# Nanobody substitutions at the interface with a DUF86 domain-containing protein

The starting design is a 124-residue nanobody (VHH) that sits against a largely helical surface of a DUF86 domain-containing protein.

Target: MSKRDWRLFLIDMLESIEKIESYISGVSRDGFLKDEKTKDAVVRNLEIIGEAANQIPEENRKRYNDVPWTQIVGLRNRLIHGYFVVDYEIVWNVISGELSDLKIRIKKILEREGL

Starting nanobody: DVQLVESGGGLVHPGGSLRLSCAASGRTFFLGQMGWFRQAPGKDREFVAAILLGDGDTYYADSVQGRFTISRDNDKNSVYLQMNSLKPEDTAVYYCAATYSDEPLTDPSEYDYWGRGTQVTVSS

Folding the sequences together gives this model.
Amino acid sequence: MSKRDWRLFLIDMLESIEKIESYISGVSRDGFLKDEKTKDAVVRNLEIIGEAANQIPEENRKRYNDVPWTQIVGLRNRLIHGYFVVDYEIVWNVISGELSDLKIRIKKILEREGL
Amino acid sequence: DVQLVESGGGLVHPGGSLRLSCAASGRTFFLGQMGWFRQAPGKDREFVAAILLGDGDTYYADSVQGRFTISRDNDKNSVYLQMNSLKPEDTAVYYCAATYSDEPLTDPSEYDYWGRGTQVTVSS
Repeated sequence: MSKRDWRLFLIDMLESIEKIESYISGVSRDGFLKDEKTKDAVVRNLEIIGEAANQIPEENRKRYNDVPWTQIVGLRNRLIHGYFVVDYEIVWNVISGELSDLKIRIKKILEREGL
Repeated sequence: DVQLVESGGGLVHPGGSLRLSCAASGRTFFLGQMGWFRQAPGKDREFVAAILLGDGDTYYADSVQGRFTISRDNDKNSVYLQMNSLKPEDTAVYYCAATYSDEPLTDPSEYDYWGRGTQVTVSS
């Protein structure tokens, strides 16, 4: 990629994390597990996070090795067990427990890259 | 918050075996890696083994390769270290550790979460 600003993909990741946070704001684990619309919206945004991470050039990802880039790129596929089977218990644990770490680290990268 | 709690340490004869366990709480570790470090008296903390939480790939220090096996149990949010053919030089406090990175990392400073340690003593 010649002069395209790879930092836009970080912004895409951040926006999708914030959407997920908004969707589950005030939602219990049991409420999430029963809400098919919210589940679909969350999974869609996890796909966007993975795709945006995949668009970031490897040299840029290597500079920030405190982010699990390869695992994030494959995140949706790791949460799906077989045809149309999604492990929503694990999805809940990721979105309620681990995405905040990712958000903090993405914000730090943007700060260091002048945004 | 996040806690890592080791267990399974003890006293064992040379050539014996022990299985260390590390139970994580406060969140489910799905991203990054978990591993084991050890510290013998008067020495620096050194890398032993780690498992990447994505593909389950493992890596080991040369000194334990072929004798130690790291594994995990996602259902129990736990990581294990099977230690076979133990030698007196394996005597140390063993620490469970975790980090968010999915690159192979052997430097203790790269790990964000640490347990309190469990003593392993290999003696006649």

All structures and binding effects described here are computed predictions, not experimental measurements. Numbering is sequential along each chain rather than by an antibody scheme.

In CDR1, F30 and L31 lie on a partly hydrophobic target patch, R27 forms a salt bridge with target D101, and T28 hydrogen-bonds to target N93. CDR2 meets target R78, while CDR3 covers the loop at target N65–P68, its D112 pairing with target R105. Each variant is built on and compared with the incumbent, the best design so far. Substitutions are always in the nanobody.

## G54→L

G54, in CDR2, only grazes target Q71 and R78. With leucine here, predicted binding gets worse. The variant has no reliable pose, so contacts cannot explain the loss; the loop may not accommodate a side chain in this setting.

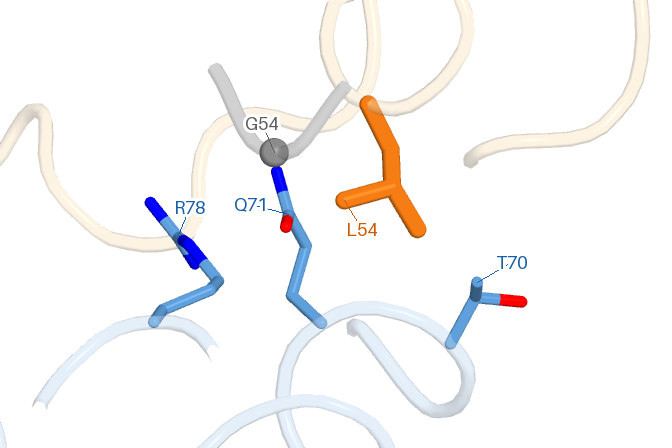
G54→L near target T70, Q71 and R78, with the old side chain in gray, the new one in orange and target residues in blue. The close-ups each come from a single predicted structure, whose polar contacts are dashed; some don't hold up in repeat predictions, and the text doesn't count them.

## F30→W and Y100→W

F30 packs against target L75, R78, L79, I90 and V94, and its backbone hydrogen-bonds to R78 and E98. Y100, in CDR3, rests on target V67, P68, D101, L102 and R105. Relative to the incumbent, the two tryptophans make the predicted interaction far weaker. No dependable pose emerges, and either larger ring could be crowding its site.

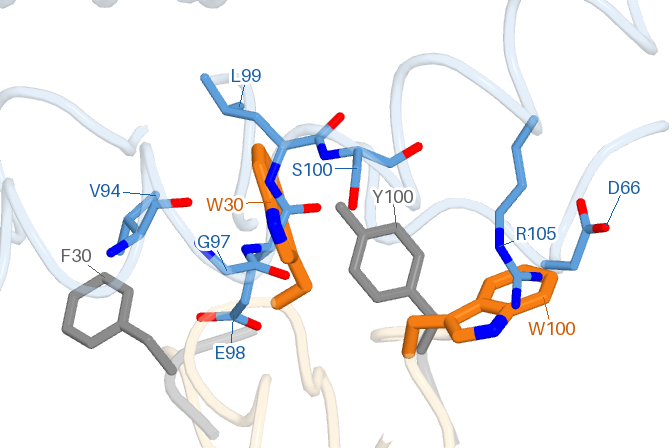
F30→W and Y100→W laid onto the earlier design's pose, with target D66, V94, E98 and R105.

## F30→R, Y100→M and Y113→R

Both interface aromatics are replaced, along with CDR3's Y113, which brushes target D101. The combination is expected to weaken the complex greatly. Its placement is uncertain, though burying arginine's charge among the hydrophobic target residues around F30 would plausibly be costly.

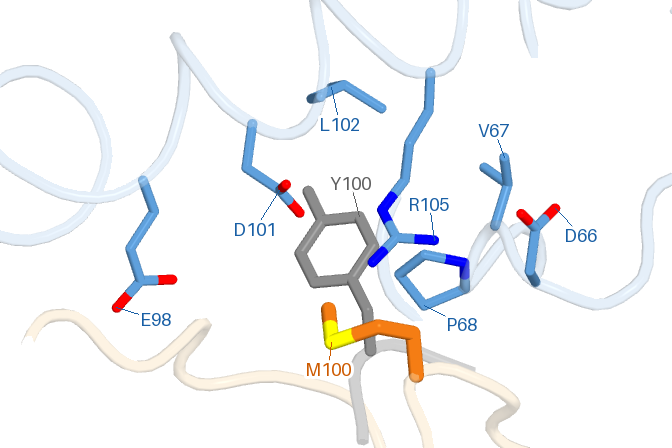
Y100→M with target V67, P68, D101, L102 and R105.

## L52→Y, Y100→Q and S109→E

L52, in CDR2, lightly touches target Q71, Y100 covers the surface around target P68, and S109, in CDR3, has no lasting contact. The variant's predicted affinity comes out far behind the incumbent's. No convincing pose is found. Glutamine may be a poor match for the nonpolar part of Y100's site, but its effect is not isolated.

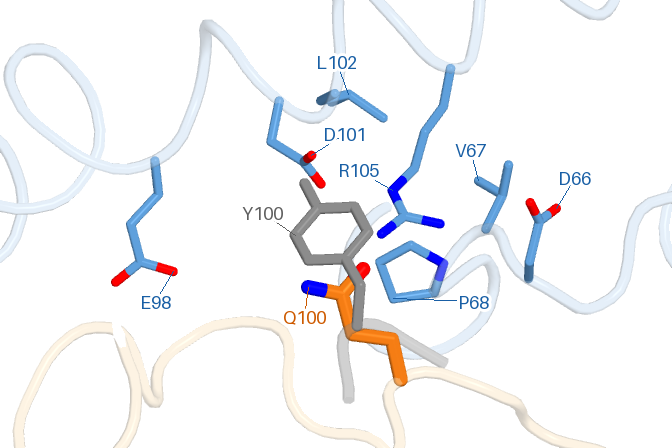
Y100→Q with target V67, P68, D101, L102 and R105.

## L31→V, G32→E and E103→D

L31 packs on target P68 and E98 and makes a backbone hydrogen bond to E98. The G32 backbone bonds to target Q71, and E103, in CDR3, skims target N65. With these substitutions, modelled binding gets much worse. The pose is unresolved; valine's shorter reach or a new acid near target E98 could contribute.

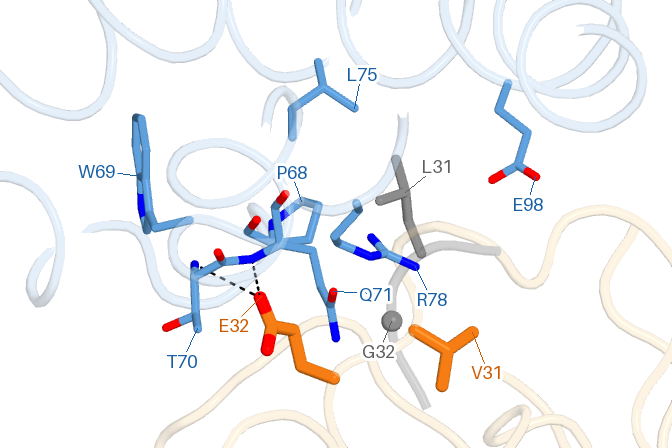
G32→E and L31→V with target P68, Q71, L75 and E98.

## L53→F, L105→G and Y113→I

L53, in CDR2, hydrogen-bonds through its backbone to target R78. In CDR3, L105 makes no steady contact and Y113 is at the edge of target D101. Together the substitutions make the predicted interaction weaker than the incumbent's.

F53 merely grazes target Q71, and G105 and I113 hold no contact. CDR1 also rearranges: R27 trades its salt bridge for a bond to the target G97 backbone, and F29 meets target L75 and takes over F30's bond to R78. The lost polar anchors may account for the decline.

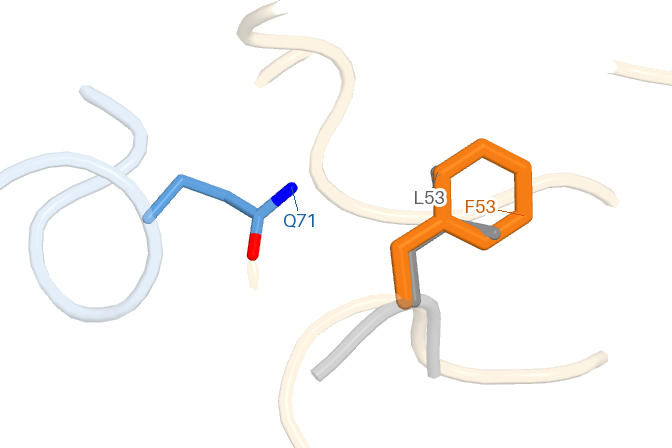
L53→F near target Q71, with the old binder laid onto the new pose.

## L31→M and G54→K

L31 sits against target P68 and E98, while G54 is just within reach of target Q71 and R78. The pair is expected to weaken the complex severely. There is no trustworthy pose to inspect, but lysine could be repelled by target R78, and methionine is more flexible than the leucine it replaces.

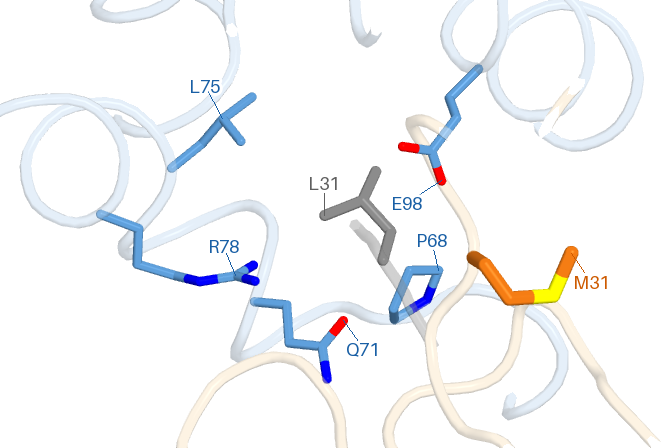
L31→M laid onto the earlier design's pose, with target P68, Q71, L75 and E98.

## T28→I, G32→N and L52→F

T28 packs on and hydrogen-bonds to target N93, the G32 backbone bonds to target Q71, and L52 brushes that same glutamine. Set against the incumbent, this variant's computed affinity comes out behind.

The pose shifts. I28, lacking a hydroxyl, leaves target N93 and only skims E98; N32 packs on target Q71, and F52 has no stable contact. F30 loses target R78 and I90 as F29 moves onto L75 and R78, an exchange that may seat CDR1 less well.

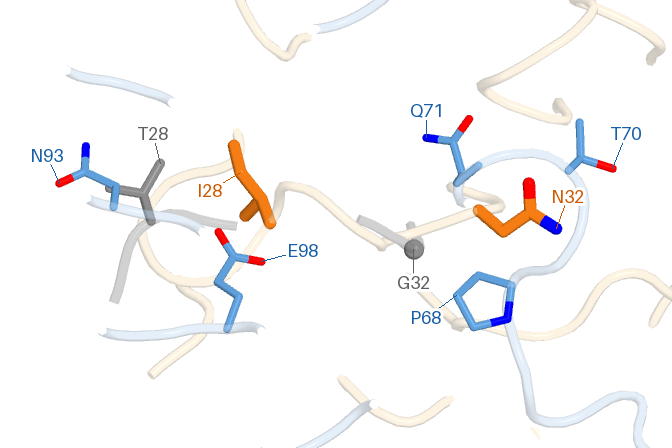
G32→N and T28→I with target Q71, N93 and E98.

## L52→D, L53→F and D102→P

L52 grazes target Q71, and the L53 backbone bonds to target R78. D102, in CDR3, packs on target P68 and Q71 and hydrogen-bonds to the backbone of T70 and Q71. Here predicted binding gets far worse, and no clear pose remains. Proline cannot reproduce aspartate's bonds at the start of the target helix, which is one plausible cause.

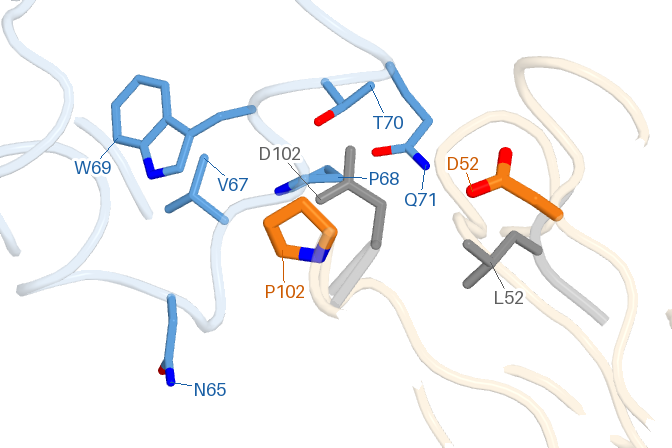
D102→P and L52→D with target P68, W69, T70 and Q71.

## F30→Y and G54→P

F30 occupies the patch around target L75, I90 and V94, and G54 lies at the margin of target Q71 and R78. Relative to the incumbent, the modelled interaction becomes much weaker. With no settled pose, the cause is open: tyrosine brings a hydroxyl to a greasy site, and proline restricts the CDR2 backbone.

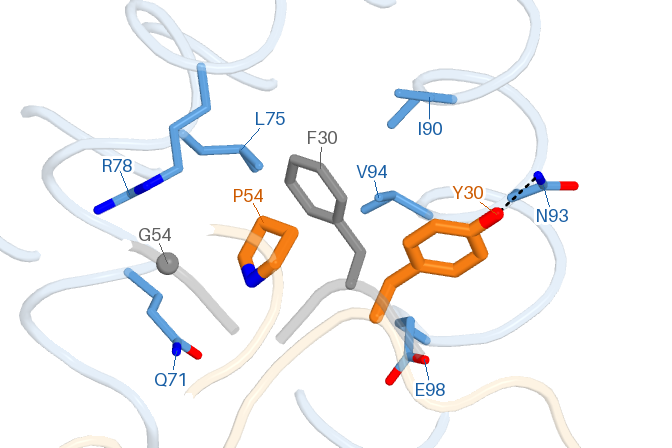
F30→Y and G54→P with target Q71, L75, R78, I90 and V94.

## Y100→I

Y100 spans target V67, P68, D101, L102 and R105. Isoleucine at this position is expected to weaken the complex. I100 packs only on target D66 and R105, and CDR1 again loses the R27 salt bridge while F29 takes F30's bond to target R78. In this pose, the smaller side chain seems unable to cover the ring's surface.

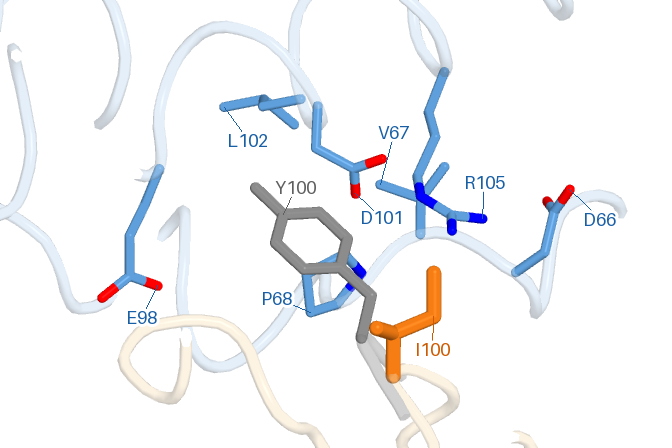
Y100→I with target D66, V67, P68, D101 and R105.

## F30→I, G54→L and E103→R

F30 fills the patch from target L75 and R78 to V94, G54 hardly reaches target Q71 and R78, and E103 skims target N65. The variant's predicted affinity comes out ahead, and it becomes the incumbent, carrying all three substitutions forward.

I30 packs on target V94 and E98 and keeps the backbone bond to E98. L54 lies along target Q71, G74, L75 and R78, with a backbone bond to R78, while R103 remains marginal. T28 and the F29 backbone gain bonds to target E98, although the backbone bonds from G32 and L53 are lost. Since G54→L alone is unfavorable, a smaller residue 30 may be freeing target L75 and R78 for the leucine. A contribution from R103 cannot be excluded.

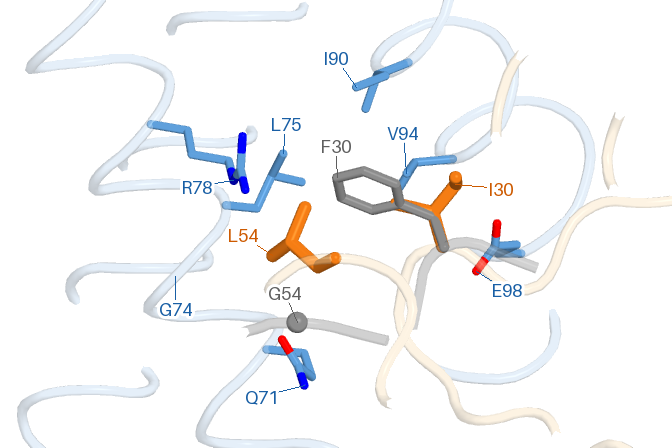
F30→I and G54→L with target Q71, G74, L75, R78, V94 and E98.

## L52→K and Y100→I

In the new incumbent, L52 still brushes target Q71, while Y100 now packs on target P68 and E98 and hydrogen-bonds to E98. With this pair, computed binding gets better, and both substitutions are retained.

K52 packs on target Q71, and I100 keeps the packing on P68 and E98. L31 and D102 gain contact with target P68, and nanobody R72 no longer sits close to the like-charged target R78. Y100→I is unfavorable in the starting design, so either the reorganized interface now suits it or K52 outweighs its cost.

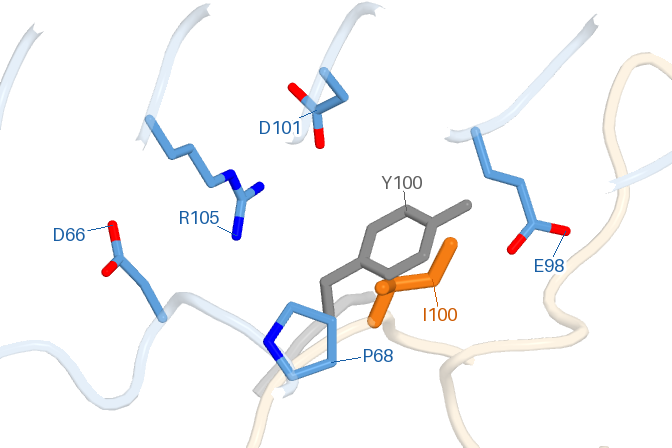
Y100→I with target D66, P68, E98, D101 and R105.

## T28→Q and L54→I

T28 packs on target N93 and hydrogen-bonds to E98, and L54 covers target Q71, G74, L75 and R78. Relative to the incumbent, these substitutions make the predicted interaction weaker.

Q28 keeps target N93 but loses the bond to E98, as does the F29 backbone. I54 makes a backbone bond to target R78 but packs only on Q71 and L75, and nanobody R72 again approaches R78. A short hydroxyl side chain and leucine's shape may each fit better, though their effects are not separated.

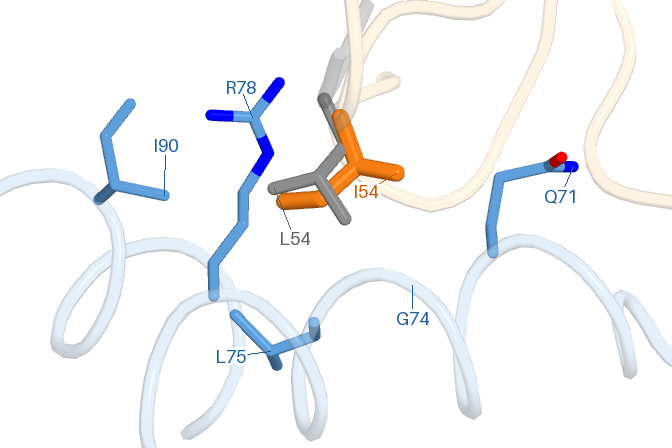
L54→I with target Q71, G74, L75 and R78.

## E110→N

E110, in CDR3, has no persistent contact with the target. Asparagine here is expected to strengthen the complex, and this variant becomes the incumbent. N110 makes no steady contact either, and the only gain is framework N74 packing on target I90. The contacts do not readily explain the result; an indirect effect of charge or loop shape is possible.

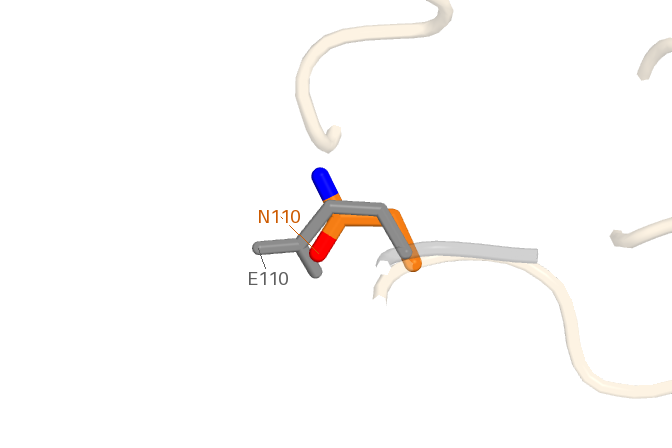
E110→N, with no target residue close enough to be drawn.

## D55→L and R103→T

D55, in CDR2, lightly touches target Q71 and R78. R103 now packs on target N65 and shares a backbone-to-backbone hydrogen bond with it. The variant's modelled affinity comes out far behind the incumbent's.

L55 packs on target T70, Q71 and G74 and bonds to Q71 through its backbone, while T103 touches N65 without the hydrogen bond. L54 loses target R78, I30 loses its packing on E98, and R27 nears the like-charged target R105. The new packing may come at the expense of established contacts, and it also removes an acid near target R78.

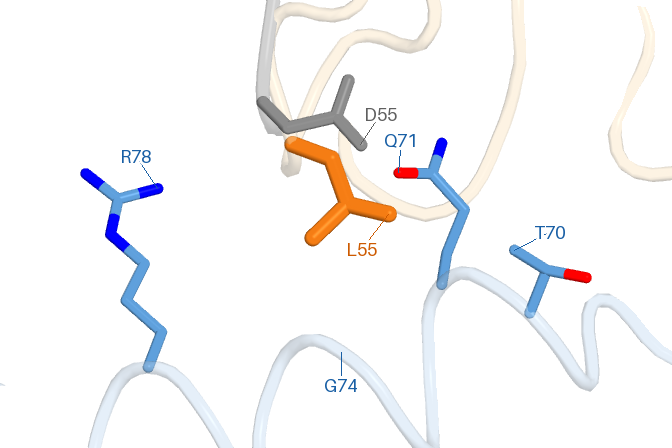
D55→L with target T70, Q71, G74 and R78.

## L31→F and S101→V

L31 packs on target P68, Q71 and V94, with a backbone bond to E98, and S101, in CDR3, rests on target D66. With both enlarged, predicted binding gets much worse.

F31 extends its packing to target L75 and E98, and V101 to V67 and P68. However, T28 comes off target N93, I30 comes off I90, and F29 loses its bond to E98. The added bulk may displace CDR1, so that broader contact gives a poorer fit.

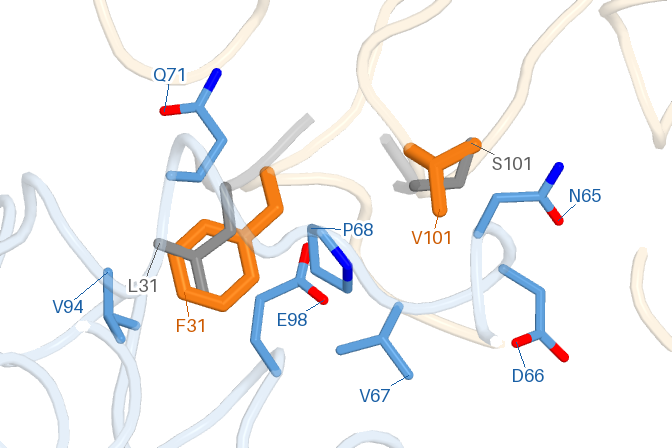
L31→F and S101→V with target D66, V67, P68, Q71, V94 and E98.

## The final design and what the target favors

The best design overall carries F30→I, L52→K, G54→L, Y100→I, E103→R and E110→N. It is predicted to bind far better than the starting nanobody, and its interface is modelled with confidence.

Final nanobody: DVQLVESGGGLVHPGGSLRLSCAASGRTFILGQMGWFRQAPGKDREFVAAIKLLDGDTYYADSVQGRFTISRDNDKNSVYLQMNSLKPEDTAVYYCAATISDRPLTDPSNYDYWGRGTQVTVSS

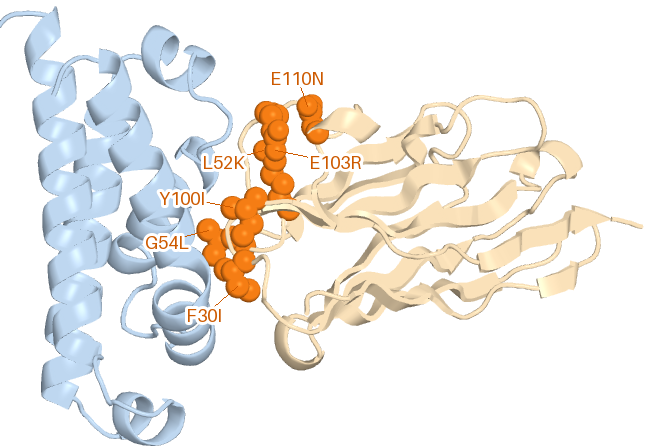
The final complex, with the target in pale blue, the binder in pale orange and side chains that differ from the start as orange spheres.

The predictions favor medium-sized aliphatic side chains at the center of the interface: I30 on target I90 and V94, L31 on P68, Q71 and V94, L54 along the helix from Q71 to R78, and I100 on P68 and E98. These work in context, since L54 and I100 are each unfavorable when introduced alone into the starting design.

Polar contacts surround this core. Target E98 bonds to the T28 side chain and the backbone of nanobody residues 29–31, and R27 pairs with target D101. D102 supplies a short acid for the start of the helix at target W69 and T70, and its backbone joins that of R103 in binding the target loop at N65. The predictions also favor a neutral asparagine over glutamate at position 110, outside the contact surface.

Variants with a larger ring or a charge at position 30, a replacement for L31, lysine or proline at 54, or proline at 102 all fare poorly, although each carries other substitutions too. Above all, the predictions disfavor extra bulk that gains local contact while pulling CDR1 or L54 off the target's helices.